# Reading a nanobody interface on a Paenibacillus transglycosylase

How can one small protein grip a surface that mixes oily side chains with polar ones? Burying nonpolar groups is favorable, but a polar group stripped of water needs a new hydrogen-bond partner. This site on a Paenibacillus transglycosylase poses that problem across helices, strands and loops.

Target sequence: MSNPQTTTCDAGCNQQFTVDQFTTERIGNGVDKIYFACTHCNHKYAAFYSDIGVRRLQAKIRRVQQKFANPHADHAKAARQETEIQQQIKERMDALRLKVEGEGGLNG

Starting nanobody: EVQLVESGGGLVQAGGSLRLSCAASGFTVSAYDMGWYRQAPGKQRVVVASISSGGSTNYPDSVKGRFTISRDNAKNTVYLQMNSLKPEDTAVYYCAKRLWGFWGLPDHWGQGTQVTVSS

Predicted structure:
């Protein structure tokens, strides 16, 4: 995150706090939880979940994005590829969230 | 390299209009959620408009009906149309690319453009 952002601790103490650092926690089965916490009450907010599949897609999208700095690359094709990979990342992160939070809430 | 460059700010009389532009490079704006934020002196940076990758828009009540976010994918540019401007709208306006996840936090910002609304 290039600039800190202030947010409200809606699920905790209702005070505003700054989000300037994310914490990574290994939660099992190859899944990482990326979260930030309220600086006043320590209530944790999950930003997203990641696994090897998400990380591979993130590497792939970064390689596609490098084509925008190359004036000889097909930027229209690169933009379509980026959009497709971005959707795949979003879908996988959403699936991880549902699996972790549904299972964590029910089975742990 | 991700870059966001805001332009179009300036001095305008109350009741006037401005259109801000955010030229993006290093990524495709339509693939991401994008937002406009503002920061008045001594105040927090707050969202004033957002547009999802799917095109859905959202505004806080303080600007709803006066501000419109849009994008031009061919130019890789996001716009903020600001109408019926009030002195309270005076701020530095920032364009942001938003981080994925269920909190939607920005991960890249522009350097901002000053909007000053005189009474």
């Amino acid at each position: 995150m290039s600039n800190p952002q202030t947010t409200t601790c809606d699920a905790g103490c209702n005070q505003q706090f700054t989000v300037d650092q994310f914490t990574t926690e290994r939660i099992g089965n190859g899944v990482d939880k990326i979260y930030f916490a309220c600086t006043h009450c320590n209530h944790k907010y999950a930003a997203f979940y990641s696994d090897i599949g998400v990380r591979r897609l993130q590497a792939k999208i970064r390689r596609v994005q490098q084509k925008f700095a190359n004036p000889h690359a097909d930027h229209a094709k690169a933009a379509r590829q980026e959009t497709e990979i971005q959707q795949q990342i979003k879908e996988r992160m959403d699936a991880l969230r549902l699996k972790v939070e549904g299972e964590g809430g029910l089975n742990g | 390299e991700v870059q966001l460059v805001e332009s179009g700010g300036g001095l305008v009389q109350a009741g006037g209009s401005l259109r801000l532009s955010c030229a993006a490079s290093g990524f495709t704006v339509s693939a991401y959620d994008m937002g406009w934020y503002r920061q008045a002196p001594g105040k927090q940076r707050v969202v004033v408009a957002s547009i999802s990758s799917g095109g859905s828009t959202n505004y806080p009540d303080s600007v709803k009906g006066r501000f419109t976010i849009s994008r031009d994918n061919a130019k890789n540019t996001v716009y903020l149309q600001m109408n019926s401007l009030k002195p309270e709208d005076t701020a530095v306006y920032y364009c942001a690319k938003r981080l994925w996840g269920f909190w939607g936090l920005p991960d890249h910002w522009g350097q901002g453009t000053q909007v000053t609304v005189s009474s």

Every structure here is predicted, and every outcome is computed from those structures rather than measured. Numbering is sequential along each chain, with no antibody scheme. Each trial makes replacements in the nanobody and is compared with the parent sequence, the best design so far.

## CDR1 and the far end of CDR3

What does Y32→A do in CDR1? Predicted affinity decreases sharply, and the nanobody cannot be placed reliably. The tyrosine hydrogen-bonds to target Q65 and E82 and rests against target E82 and Q86. Alanine has neither hydroxyl nor ring, which probably explains the loss.

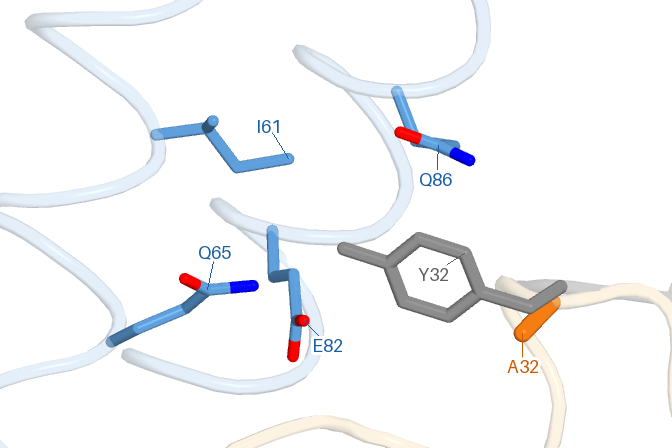
Y32→A laid onto the parent's pose, with the old side chain gray, the new one orange and target I61, Q65, E82 and Q86 blue. The close-ups each come from a single predicted structure, whose polar contacts are dashed; the text goes by what most predictions agree on, which may be fewer bonds.

How does P106→Q fare in CDR3? The modelled interface improves, and this becomes the parent sequence. Proline lies against target Q5 while glutamine only grazes it, so these contacts do not explain the gain.

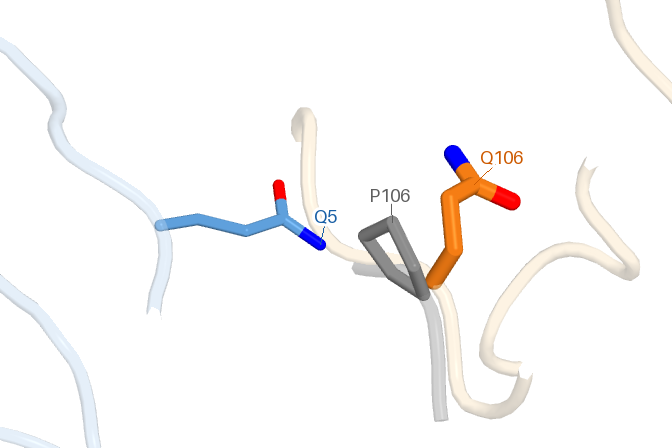
P106→Q beside target Q5.

## In and around CDR3

What follows from W100→Y + L105→I + Q106→P + D107→S? The variant comes out far behind in the prediction, with no dependable pose. In the parent, W100 meets target K90 and M93, and L105 nestles among target Q5, V19, F22 and F36. Both change as proline returns, so no single replacement can be blamed.

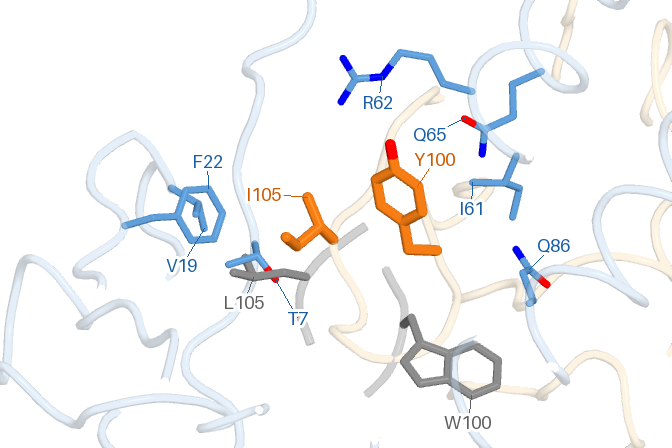
W100→Y + L105→I, with target residues including V19, F22, I61 and Q86.

Does R98→I, at the start of CDR3, matter? Predicted affinity is about the same, and the parent stays. Neither side chain keeps a steady hold on the target, so the charge seems dispensable.

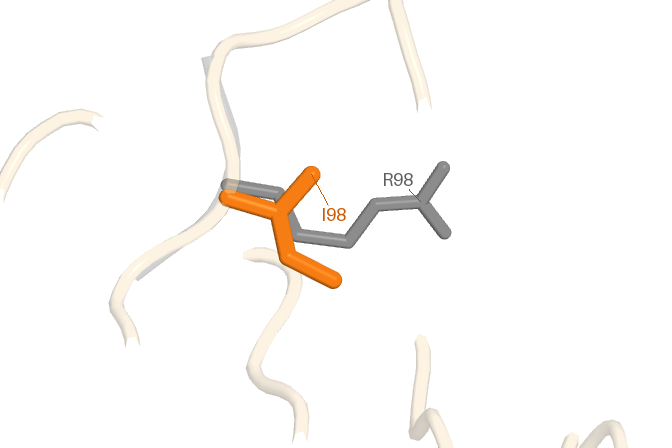
R98→I, with no target residue near enough to draw.

What about A31→Q + Y32→R + W100→N + Q106→N, spanning CDR1 and CDR3? The modelled interface deteriorates badly, leaving the pose uncertain. The parent's A31 sits against target T83, and Y32 and W100 also lean on helical residues. Losing those rings is a plausible cause, though it is not isolated.

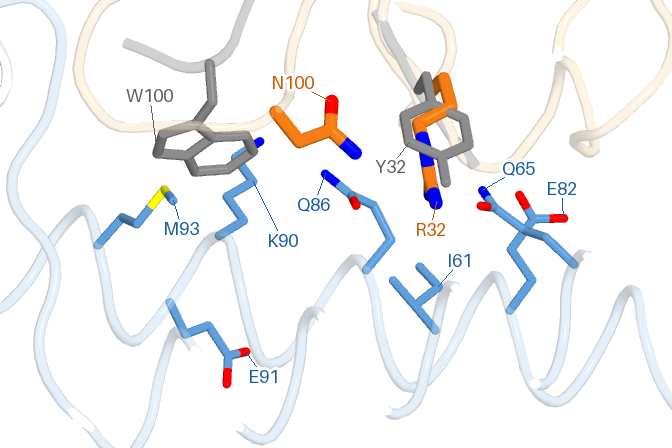
Y32→R + W100→N laid onto the parent's pose, near target Q65, E82, K90 and M93.

How does H108→W, at the end of CDR3, compare? It comes out behind in the prediction. Histidine has no lasting contact, whereas tryptophan reaches target M1 and S2, and framework Q44 gains a hydrogen bond to target T8. However, binder L99 leaves target F22, so the new contacts may come at the expense of the existing fit.

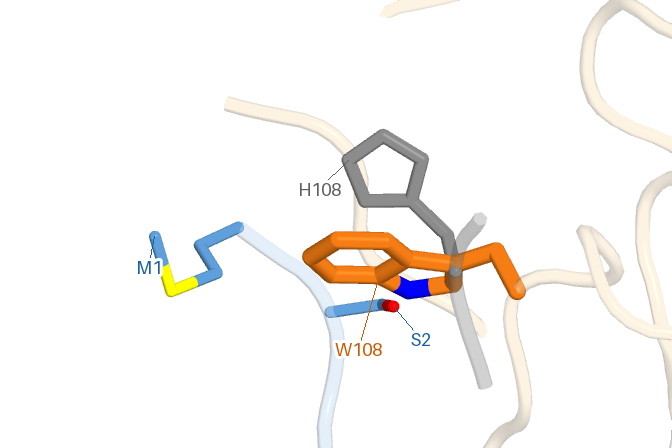
H108→W beside target M1 and S2.

And next door, D107→L? Predicted affinity decreases greatly, and no trustworthy pose emerges. Aspartate merely brushes target S2, too little to explain this. It might instead support the loop's shape.

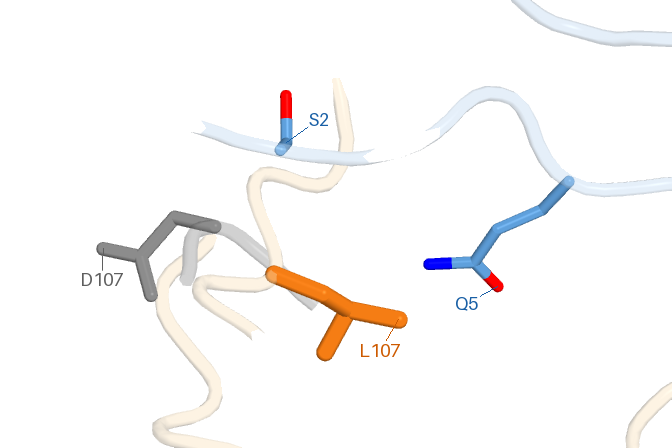
D107→L laid onto the parent's pose, near target S2 and Q5.

What does W100→Y do alone? The prediction is roughly level, so tryptophan stays. Tyrosine preserves the packing against target K90 and M93 and adds hydrogen bonds to target D94 and the backbone of target K90. Either aromatic ring appears to serve.

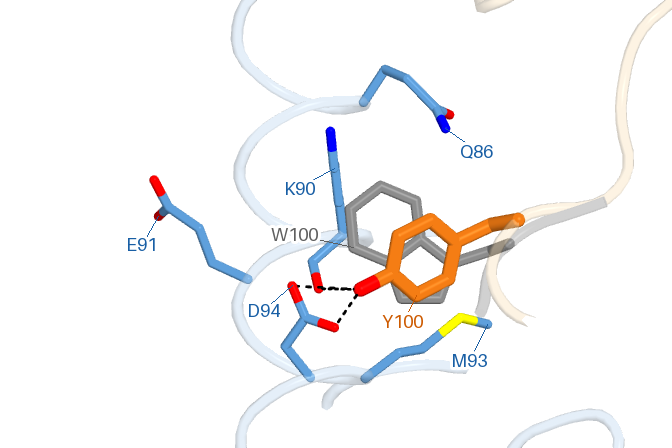
W100→Y among target Q86, K90, E91, M93 and D94.

Where does T28→Y + W100→D + G104→Y + H108→I land? Far behind in the prediction, without a credible pose. In CDR1, T28 touches target A79 and hydrogen-bonds to target E82 through both backbone and side chain. Disturbing that, putting a charge near target M93 or enlarging the CDR3 glycine could each contribute.

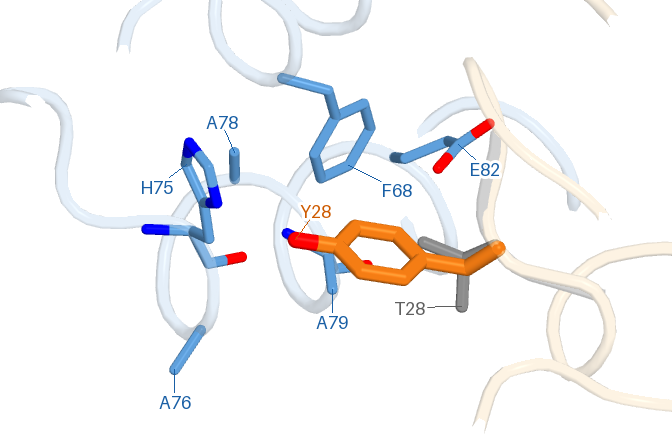
T28→Y laid onto the parent's pose, with target residues including F68, A79 and E82.

What happens with G101→D in mid-CDR3? The modelled interface is about as good as before, and the parent is kept. Glycine skims target A47, while aspartate finds no steady partner and binder Q106 settles against target Q5. The charge may simply remain in water.

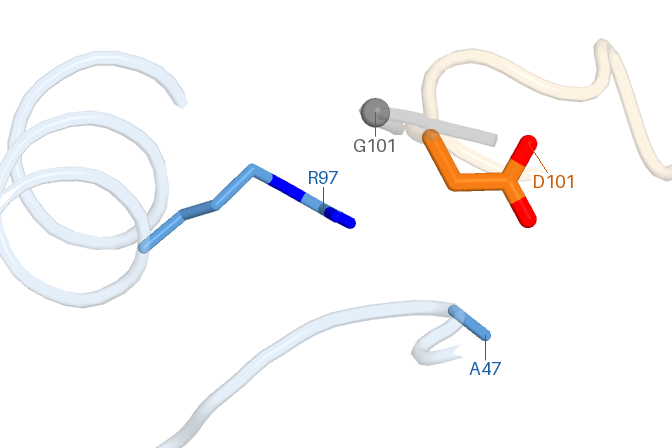
G101→D near target A47 and R97.

How does shortening a CDR3 side chain with L99→V turn out? Predicted affinity decreases steeply. Leucine reaches target F22 and valine does not, while binder L105 also loses target F36. In this version of the loop, leucine seems to support the neighboring packing.

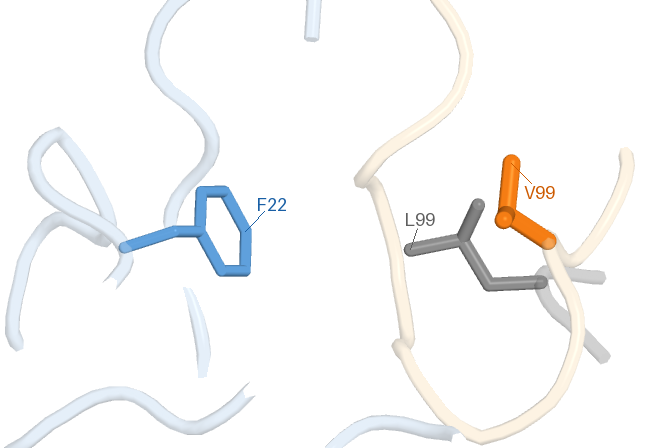
L99→V beside target F22.

## CDR3 and the target's strands

What comes of R98→I + F102→Y + W103→Y + L105→F? It comes out ahead in the prediction and becomes the parent sequence. Y103 lies against target F36 and Y45, where the previous parent's tryptophan has no steady contact, and F105 keeps leucine's partners. Y102 only grazes target A47 and F48, whereas phenylalanine packs against target F36 and A47. Binder S53 gains a hydrogen bond to target K90. The rings may fit the strands better together, but none earns individual credit.

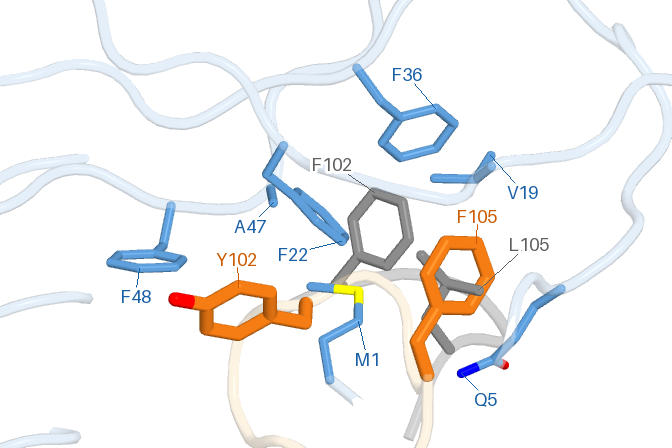
L105→F + F102→Y, with target residues including V19, F22, F36, A47 and F48.

What does L99→G do in this loop? Predicted affinity increases, and glycine is carried forward. Leucine now only brushes target M1, so there is little packing to lose. Glycine has no stable contact, and binder S53 loses its bond, but Y102 settles onto target A47 and Y49 and hydrogen-bonds to the latter's backbone. Glycine may let the loop adjust, and the contrast with valine could reflect both flexibility and changed neighbors.

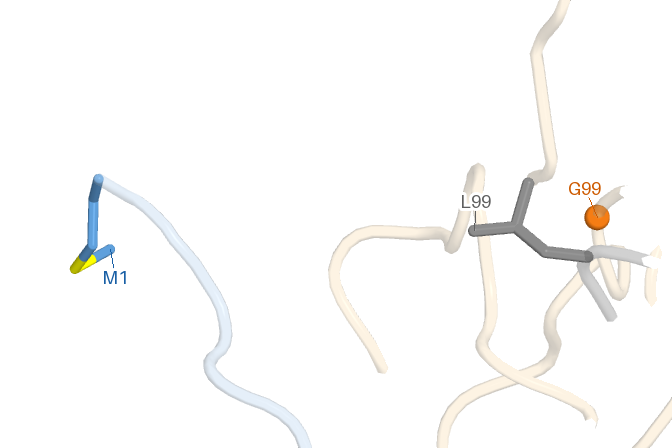
L99→G near target M1.

What does an added hydroxyl, F105→Y, change? The modelled interface deteriorates. Tyrosine keeps target Q5 but loses target V19, F22 and F36, and binder Q106 loses its packing on target Q5. This oily patch probably offers the hydroxyl nothing in exchange for water.

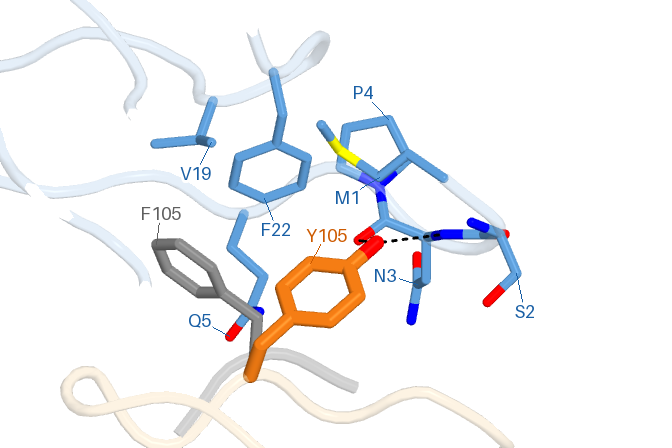
F105→Y, with target residues including Q5, V19 and F22.

How about G26→P + Y102→N + F105→R + Q106→L? Predicted affinity decreases heavily, and the pose is unresolved. The parent's Y102 spans target A47, F48, Y49, M93 and R97, while Q106 hydrogen-bonds to target Q5. Removing that ring and putting a charge in place of F105 are likely costs, although the effects cannot be separated.

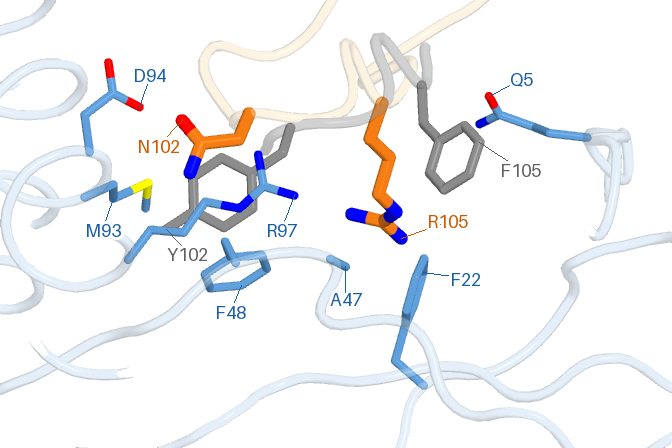
Y102→N + F105→R laid onto the parent's pose, near target F22, A47, F48, M93 and R97.

What is the effect of Y103→L? It falls far behind in the prediction. Tyrosine covers target F36, Y45 and A47, and leucine holds none of them. Binder W100 and Y102 also lose contacts, suggesting that the ring helps seat the whole loop.

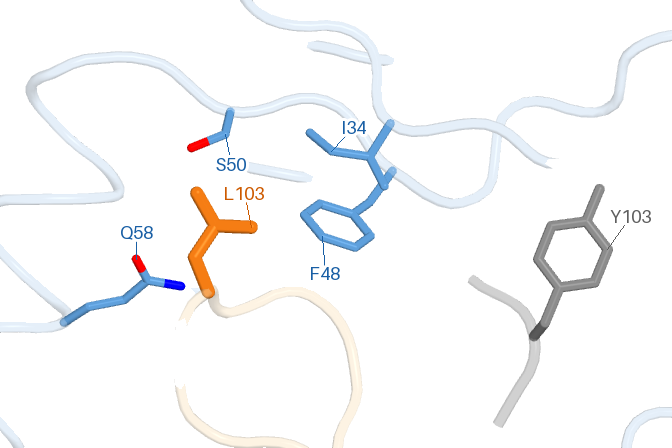
Y103→L with the parent laid onto the new pose, near target I34, F48, S50 and Q58.

## The CDR1 rim and the CDR3 face

How does G26→D play out in CDR1? The modelled interface deteriorates severely. Both residues skim target Q65 and F68, and aspartate also brushes target A69, but the pose shifts. Binder Y102 loses packing on target A47 and F48 and its bond to target Y49. Glycine may permit a backbone shape or close approach that aspartate does not.

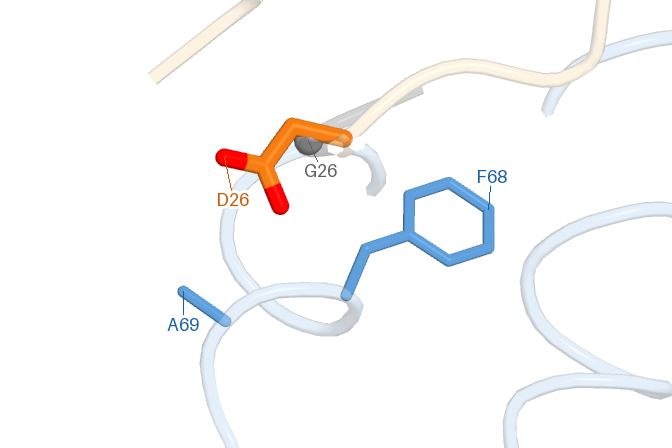
G26→D beside target F68 and A69.

Back in CDR3, what does Y103→R bring? A large decrease in predicted affinity. Arginine still meets target F36 and Y45, hydrogen-bonds to target T7 and the backbone of target T8, and forms a salt bridge with target D10. Yet, as with leucine, binder Y102 loses contacts with target F48 and Y49. The polar gains apparently cannot replace the ring's support of its neighbor.

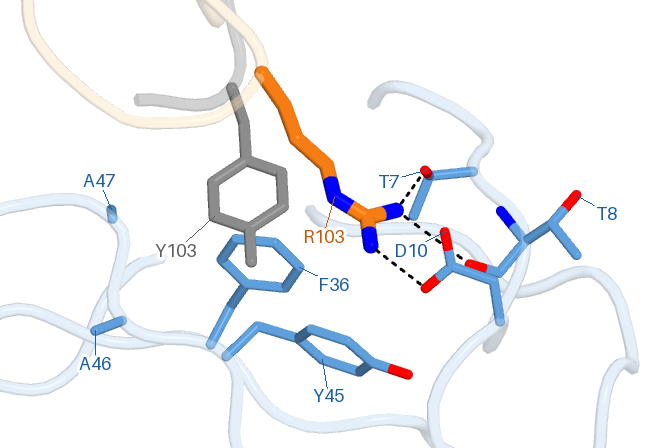
Y103→R, with target residues including T7, T8, D10, F36 and Y45.

Does Q106→Y alter the picture? Predicted affinity holds about steady, and glutamine stays. Both residues lie against target Q5 and bond to it through their backbone. Only glutamine adds a side-chain hydrogen bond, which therefore seems optional.

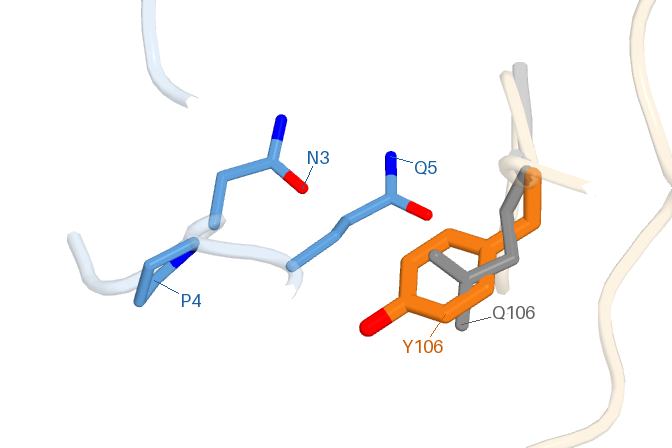
Q106→Y beside target N3, P4 and Q5.

## The whole interface

The best design carries R98→I + L99→G + F102→Y + W103→Y + L105→F + P106→Q. It comes out far ahead of the start in the prediction, with a confidently modelled interface.

Its sequence: EVQLVESGGGLVQAGGSLRLSCAASGFTVSAYDMGWYRQAPGKQRVVVASISSGGSTNYPDSVKGRFTISRDNAKNTVYLQMNSLKPEDTAVYYCAKIGWGYYGFQDHWGQGTQVTVSS

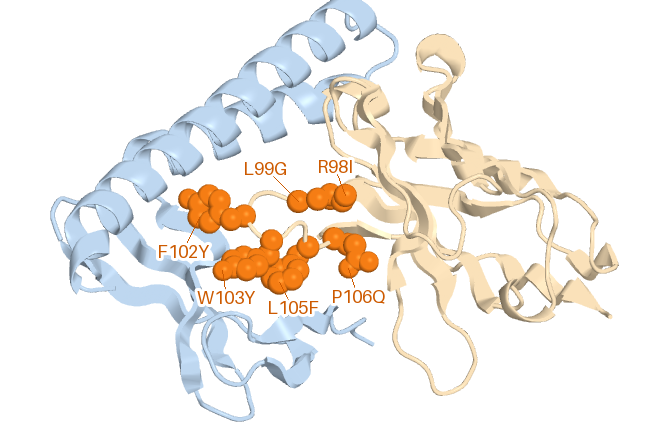
The final complex, with the target pale blue, the binder pale orange and side chains that differ from the start as orange spheres.

What, then, does this target want? Along its helices, the predictions favor binder Y32, which shares target E82 with binder T28, and an aromatic ring at binder position 100. Across its strands, they favor tyrosines at binder positions 102 and 103, with a nonpolar side chain such as F105 against target V19, F22 and F36. Glutamine or tyrosine suits position 106, and glycine suits position 99 once those rings are present.

The predictions argue against stripping the ring from binder Y32 or Y103, adding a hydroxyl to F105, or placing aspartate at 26, leucine at 107 or tryptophan at 108. Above all, they favor keeping the CDR3 rings seated together over adding contacts that unsettle their neighbors.